The target was an N-acetyltransferase domain-containing protein from Gammaproteobacteria, with the sequence: MTNKVIIRSAETRDIAAVLPLMHKLAEFEGYRHQFKVTASSLRTIIEQNNDTGIVVADSADAIVGYLAYYYLPFTYDLSPWLVIKELFVCANARNRGVGQALFAQARHLCASKGGHKIKWEVLTQNHNAQRFYQRCGAQLEDEWRIMSLRVPPA

The starting nanobody, numbered sequentially along its chain, was: QVKLQESGGGLVQPGESLTLSCAVSVRTFSRAYLGWYRQAPGKQREMVASIGRYGDALYLDSVKGRFTVSRDNTKNTVKLQMNSLKPEDTAIYYCNASELRGREIVDYWGQGTQVTVSS

Structure prediction before any mutation:
């Protein structure tokens, strides 16, 4: 009964709850050493609420998940595709529909700007996440490769 | 059989210090993400300090410079040194450990220890 979860855009009051979750994700996903997000940078993102945003899953007692996203402004169909950059759901909130609700909000956000597509990356070894995404209707794209090039500092 | 046991709480005067300690029995302590959270009556639980497996620490802004988190991988303990305590630091303090089980991040919590700073 007390597990009602509200999916909403993050507010500045959520920063103290969200930032530790981001650190935890960075630690276990292996990019903690490159993690530069601060309370100040999150405040800027939340206050501008422009091409980048954060959605939270609010359980009244705690923030139990978040989804960080941005819009891809140039696409061949000229629609803004939504890119999910981070998705985190606390283990005690899994199987309560929180991940599915976060995805539903991402679909709503994308559609509200006239977008037709949501894209994101998932670790190849994270089979549980991949199965979850497929249950939400996602398809693994295997015709393309993600390429990267390091740009040295000036 | 994961167990987290806090100790070191108590009643102190403003400006005094306390050291909280937590004995942590997770499967692989050296790879756990560890932290201290607190909860005052009527408020949400908030992270006070956390520390990753390489010693990187994160602090709540209001305690930065006053509190120090540390971990001892030989004794499987995480500690919170609390200096210059203020009445607003009054709360139940919880030890937290996170570990990777399969591909999932799992949190474990202690039962909490009361810290009271008289006003």
């Amino acid at each position: 009964m007390t597990n009602k979860v509200i999916i909403r855009s993050a507010e500045t009051r959520d920063i103290a709850a969200v930032l530790p979750l981001m650190h935890k994700l960075a630690e276990f996903e292996g990019y903690r050493h490159q993690f530069k997000v601060t309370a100040s940078s999150l405040r800027t993102i939340i206050e501008q609420n422009n091409d980048t945003g954060i959605v939270v899953a609010d359980s009244a007692d705690a923030i139990v998940g978040y989804l960080a996203y941005y819009y891809l402004p140039f696409t061949y169909d000229l629609s803004p595709w939504l890119v999910i950059k981070e998705l985190f759901v606390c283990a005690n909130a899994r199987n309560r529909g929180v991940g599915q609700a976060l995805f539903a909000q991402a679909r709503h956000l994308c559609a509200s700007k006239g977008g037709h597509k949501i894209k994101w990356e998932v670790l190849t070894q994270n089979h549980n996440a991949q199965r979850f995404y497929q249950r939400c209707g996602a398809q693994l794209e295997d015709e393309w490769r993600i390429m990267s090039l390091r740009v040295p500092p000036a | 059989q994961v167990k987290l046991q806090e100790s070191g709480g108590g009643l102190v005067q403003p400006g005094e210090s306390l050291t909280l300690s937590c004995a942590v029995s997770v499967r692989t302590f050296s790879r756990a993400y560890l932290g201290w959270y607190r909860q005052a009556p009527g408020k949400q639980r908030e992270m006070v300090a956390s520390i990753g497996r390489y010693g990187d620490a994160l602090y709540l802004d209001s305690v930065k410079g006053r509190f120090t988190v540390s971990r001892d991988n030989t004794k499987n303990t995480v500690k919170l040194q609390m200096n210059s305590l203020k009445p607003e630091d009054t709360a139940i303090y919880y030890c937290n450990a996170s570990e990777l089980r399969g591909r999932e991040i799992v949190d474990y919590w202690g039962q909490g220890t009361q810290v009271t700073v008289s006003s």

All structures and outcomes described here were computed predictions, and none was checked by experiment.

Round 1 introduced Y33T+I105A. In the parent, the best design at any given point, Y33 of CDR1 lay against the target's helical residues K24, E27 and F28, and I105 of CDR3 against K24 and F28. The pair was expected to hurt binding severely and was discarded. No reliable pose emerged, possibly because the smaller side chains left this patch uncovered.

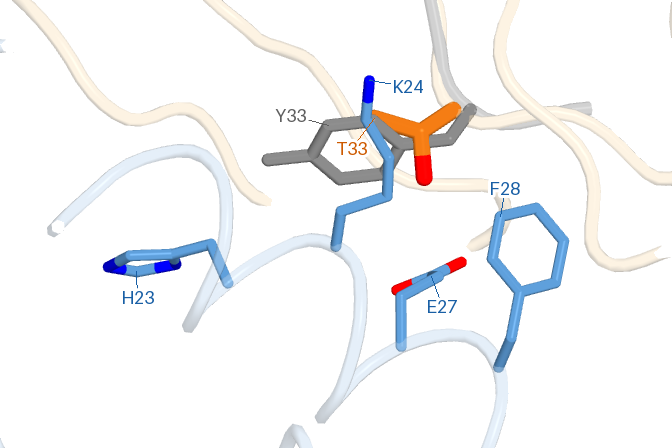
Y33T is laid onto the parent's pose near target H23, K24, E27 and F28, with the old side chain gray, the new one orange and target residues blue. Here and below, any dashes link polar atoms that lie close in one sampled model; the description keeps to bonds found in a majority of the models.

Round 2 made the single replacement R103Y in CDR3, where the arginine rested on target N126. This was expected to hurt greatly, and the parent was retained. The variant could not be placed with confidence, and the arginine's modest contact did not explain so large an effect.

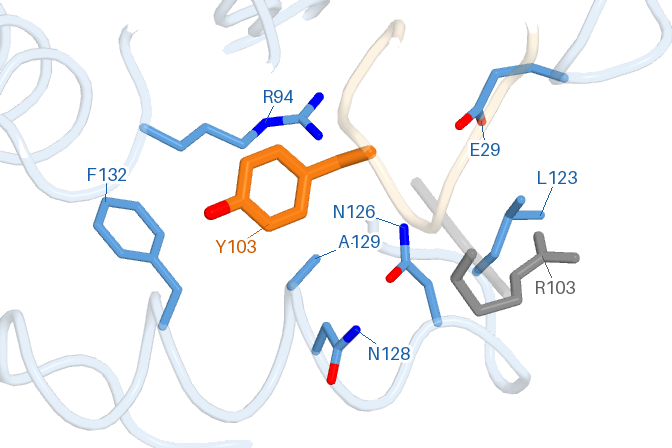
R103Y is laid onto the parent's pose near target R94, L123, N126 and N128.

In round 3, R53F altered a CDR2 residue whose backbone hydrogen-bonded to target E27. The replacement was expected to help, and the variant became the parent. F53 kept that bond and added packing against E27 and F28, suggesting that an aromatic ring made better use of the neighbouring surface.

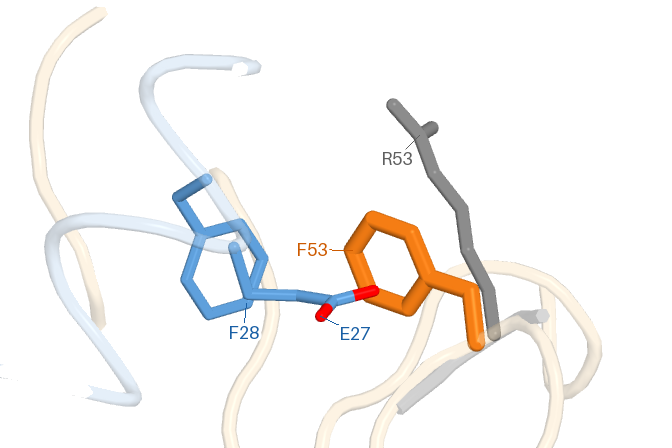
R53F is shown with target E27 and F28.

Round 4 combined L58Q+S98N. L58 of CDR2 contacted target L19, P20 and H23, while S98 of CDR3 hydrogen-bonded to K24 and touched F28. Expected to hurt, the combination was dropped. The nanobody adopted a different pose, with Q58 grazing target N95 and N98 against target R96, so the original site had apparently become less favourable.

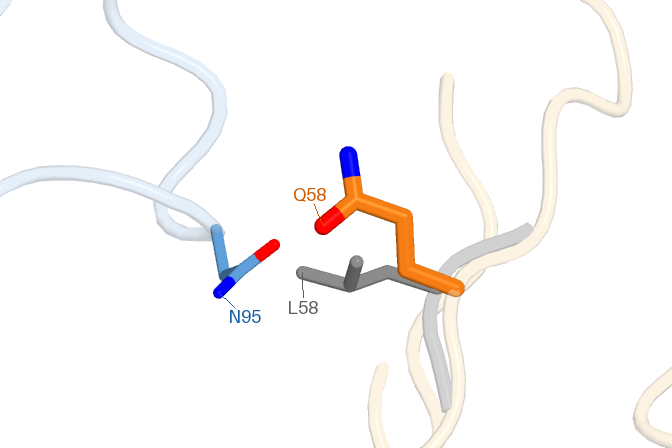
L58Q is shown near target N95, with the old binder laid onto the new pose.

Round 5 brought together G52N+F53L+L100F. G52 of CDR2 only brushed target E27, F53 lay on E27 and F28, and L100 of CDR3 also met F28. The set was expected to hurt badly and was not kept. No dependable pose was found. Crowding around E27 and F28 was conceivable, but no replacement could be singled out.

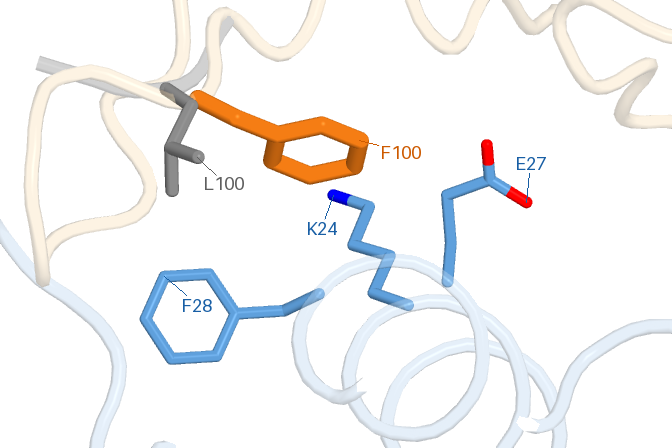
L100F is shown with target K24, E27 and F28.

The replacements in round 6 were F53K+S98I, affecting the ring beside target F28 and the serine bonded to target K24. They were expected to hurt heavily, leaving the parent in place. The model settled on no credible complex, perhaps because aromatic packing and a polar partner for K24 were removed together.

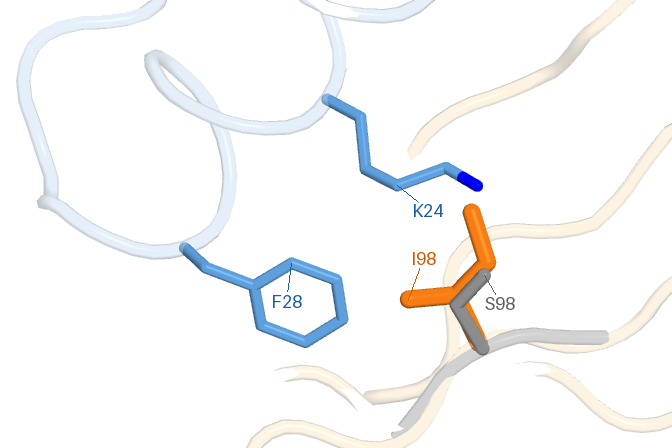
S98I is laid onto the parent's pose beside target K24 and F28.

Round 7 tested F53L alone, at the ring covering target E27 and F28. The change was expected to hurt, and phenylalanine stayed. L53 preserved the backbone bond and packing with E27 but no longer reached F28. Binder Q44 gained a hydrogen bond to target D58, but binder I105 left K24 and binder D56 approached the like-charged E27. Hydrophobicity alone therefore seemed insufficient without the ring's reach.

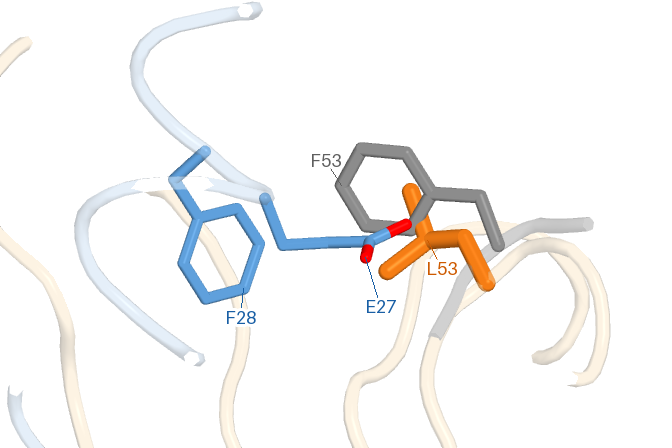
F53L is shown with target E27 and F28.

Round 8 made three CDR3 replacements, S98D+R103Y+E104D. In the parent, S98 hydrogen-bonded to target K24, R103 by then only skimmed L123, and E104 formed a salt bridge with R94. Together they were expected to help, and all three were carried forward. D98 formed a salt bridge with K24, Y103 spread over L123, Q125 and N126, and D104 maintained the bridge to R94.

Elsewhere, binder D107 and I105 lost their K24 contacts, framework Q44 exchanged a hydrogen bond to target A60 for bonds to D58 and S59, and framework R45 paired backbones with target D61. Credit could not be divided among the replacements, but the contrast with round 2 suggested that the value of Y103 depended on its neighbours.

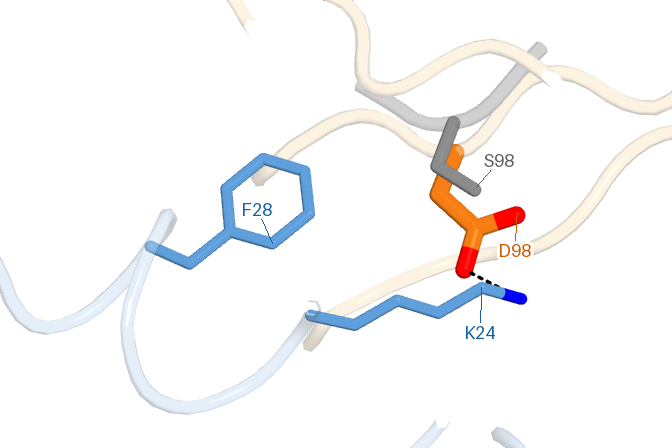
S98D is shown with target K24 and F28.

Round 9 paired G52N+Y103I, changing the glycine at the edge of target E27 and the tyrosine across L123, Q125 and N126. This variant was expected to hurt substantially and was set aside. It yielded no trustworthy pose. Isoleucine may have covered the loop poorly, or asparagine may not have fitted where glycine had.

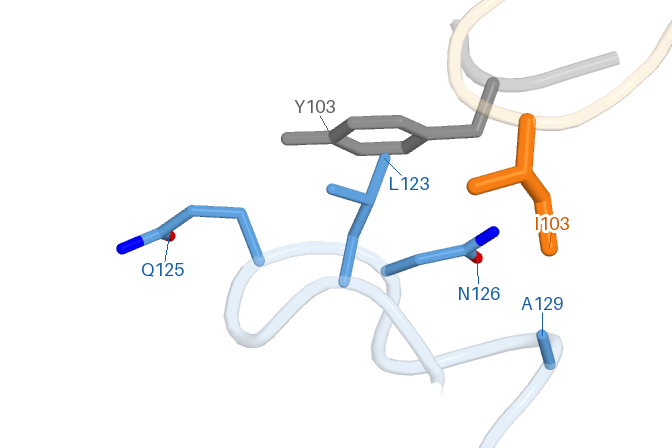
Y103I is laid onto the parent's pose near target L123, Q125, N126 and A129.

In round 10, the replacements were D56E+D98E+I105L. D56 of CDR2 and D98 formed salt bridges with target R32 and K24, respectively, and I105 packed against F28 and F88. The prediction was that they would hurt sharply, so the parent stood. No convincing pose remained although every charge was preserved, implying that side-chain length or branching mattered at one or more positions.

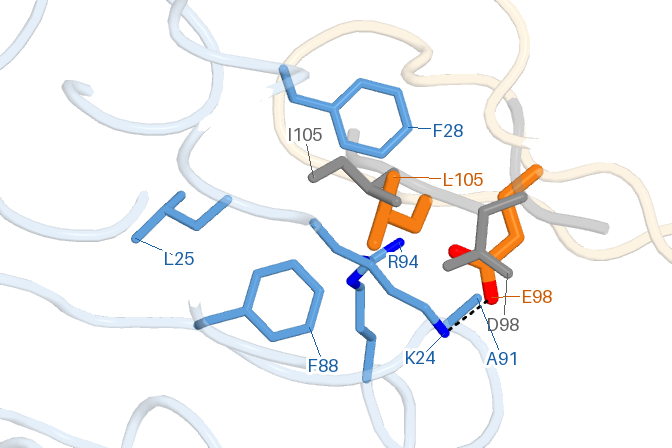
I105L and D98E are shown with target K24, F28, F88 and R94.

Round 11 introduced R31N+G52K+D98F. R31 of CDR1 and G52 made only glancing contact with target F28 and E27, respectively, whereas D98 was paired with K24. These too were expected to hurt severely and were abandoned. The binding mode was unresolved. Phenylalanine could not supply the salt bridge, and lysine added bulk at a glycine site, either of which might have contributed.

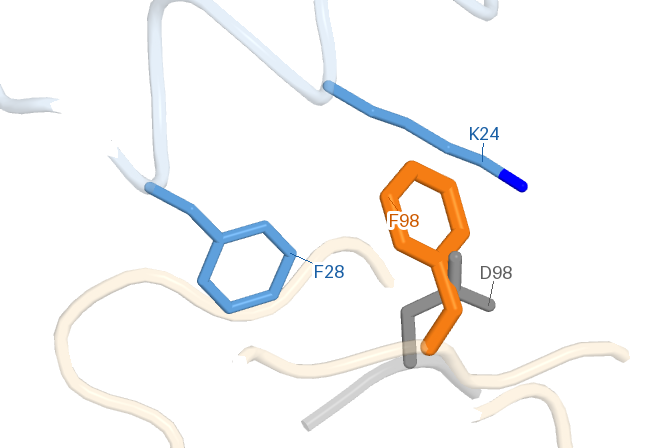
D98F is laid onto the parent's pose beside target K24 and F28.

Round 12 examined S50Y+L58Y+E99I. S50 of CDR2 lightly touched target H23, L58 covered L19, P20 and H23, and E99 of CDR3 grazed F28. The trio was expected to hurt and was not adopted. Y50 packed on P20 and H23 and hydrogen-bonded to the latter, Y58 met only H23, and I99 remained peripheral. Binder Q39 gained a bond to target D61, while binder Y33 lost one to H23. The added tyrosines may thus have displaced existing contacts rather than supplemented them.

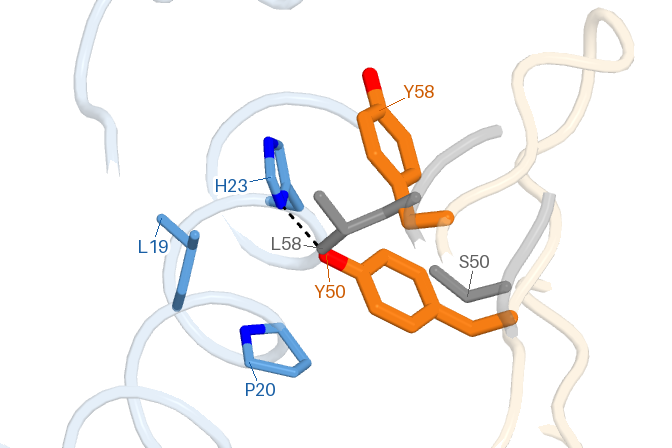
L58Y and S50Y are shown with target L19, P20 and H23.

Round 13 applied Y103D to the tyrosine lying on target L123, Q125 and N126. It was expected to hurt, and tyrosine was retained. D103 shifted to N126 and N128 and hydrogen-bonded to the backbones of H127 and N128. Meanwhile, binder N96 lost its bond to target K24, and binder I105 lost contact with F88. The new polar bonds apparently did not repay these losses and the ring's broad coverage.

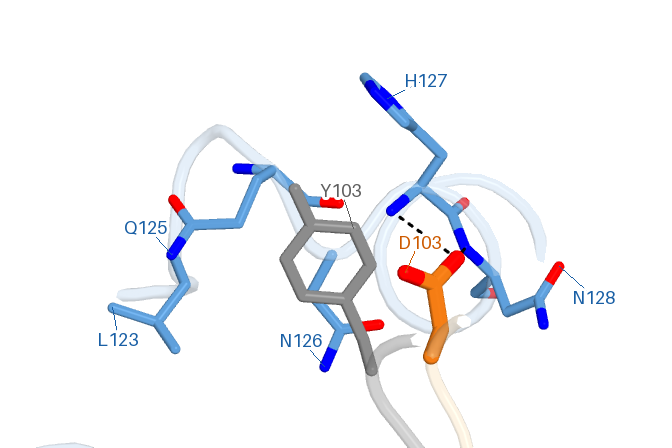
Y103D is shown with target L123, Q125, N126, H127 and N128.

Round 14 comprised D98S+L100K+Y103G, at the residues paired with target K24, resting on F28 and covering the L123 loop, respectively. Their joint effect was expected to hurt, and none was kept. S98 hydrogen-bonded to K24, binder D107 regained its bridge to that lysine, and K100 added a bridge to target E29 while staying on F28. G103, however, scarcely reached N126, and binder N96 again lost K24. The added bridges probably failed to offset what aspartate and tyrosine had provided.

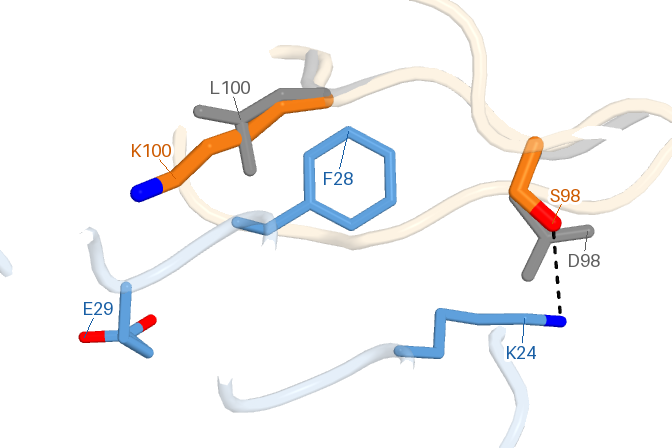
D98S and L100K are shown with target K24, F28 and E29.

Round 15 placed Y54E+L58R in CDR2, where Y54 leaned on target R32 and L58 on L19, P20 and H23. The pair was expected to help and produced a new parent. E54 kept the packing and added a salt bridge to R32, while R58 lay along H23 and hydrogen-bonded to it. Binder Y33 lost its own bond to H23, but binder Q39 and D107 gained bonds to target D61 and N92. Better charge and polar complementarity was a plausible cause, though neither replacement was tested alone.

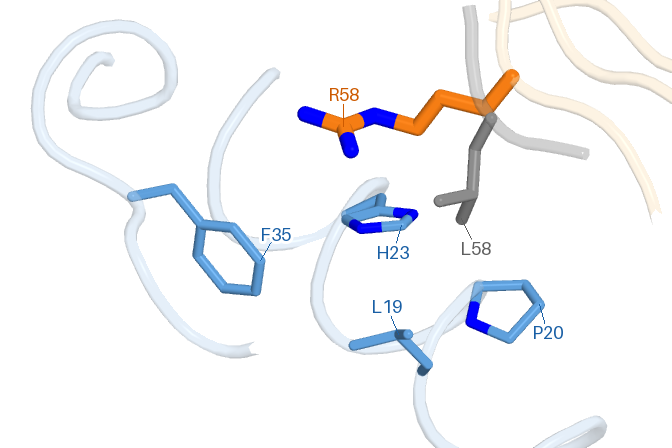
L58R is shown with target L19, P20, H23 and F35.

Round 16 combined D56S+Y103G, replacing an aspartate bridged to target R32 and the tyrosine on L123, Q125 and N126. This was expected to hurt greatly, and the parent was kept. S56 hardly touched R32, and binder G102 and G103 made backbone bonds to target N128 and N126. Framework Q39 and Q44 lost their bonds to target D61 and D58. Removing side chains at two separate sites may have loosened the whole interface.

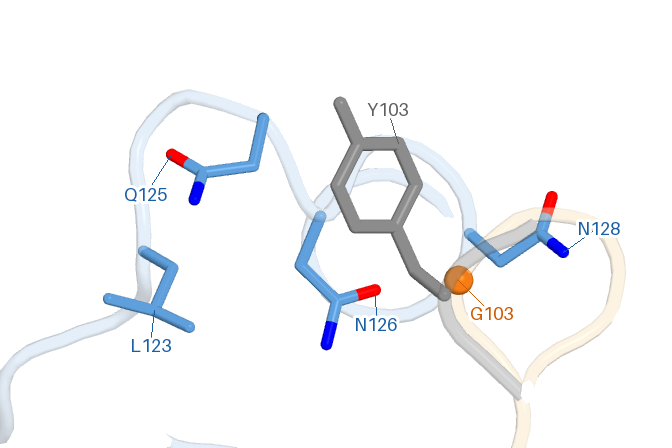
Y103G is shown with target L123, Q125, N126 and N128.

The best design overall came from round 15 and carried R53F+Y54E+L58R+S98D+R103Y+E104D. Its interface was modelled with confidence and was predicted to be far better than that of the starting nanobody. Its sequence was: QVKLQESGGGLVQPGESLTLSCAVSVRTFSRAYLGWYRQAPGKQREMVASIGFEGDARYLDSVKGRFTVSRDNTKNTVKLQMNSLKPEDTAIYYCNADELRGYDIVDYWGQGTQVTVSS

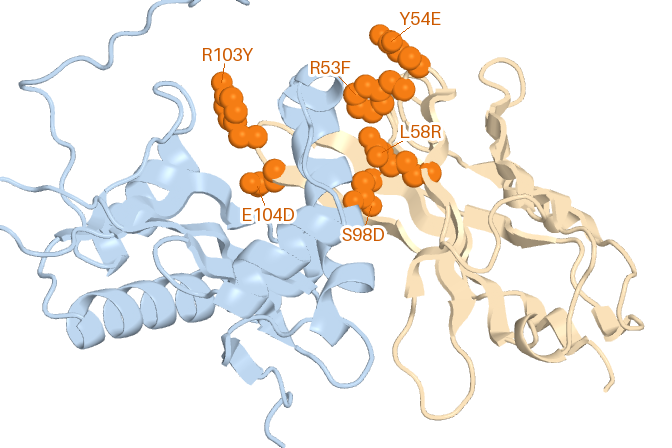
The final complex is shown with the target pale blue, the binder pale orange and the side chains that differ from the start as orange spheres.

The predictions favoured a binder that covered the target helix bearing H23, K24, E27 and F28, using aromatic rings at binder positions 33 and 53 and aliphatic side chains at 100 and 105. Around this core, they favoured acids facing the target's basic residues: D98 at K24, E54 and D56 at R32, and D104 at R94. Binder R58 supplied a hydrogen bond to H23, and Y103 covered the L123 loop, although tyrosine was favoured there only in the company of D98 and D104. Unaltered residues completed the interface, with binder Y37 and N96 bonded to target K24, framework Q39, Q44 and R45 holding target D58 to A62, and binder D107 bonded to target N92.

The predictions most directly disfavoured leucine at binder position 53 and aspartate at 103. Less certainly, since these changes came only in combinations, they argued against shrinking Y33 or I105, adding a side chain at G52, stripping Y103 to glycine, removing the charge of D56, or placing longer or hydrophobic residues at position 98.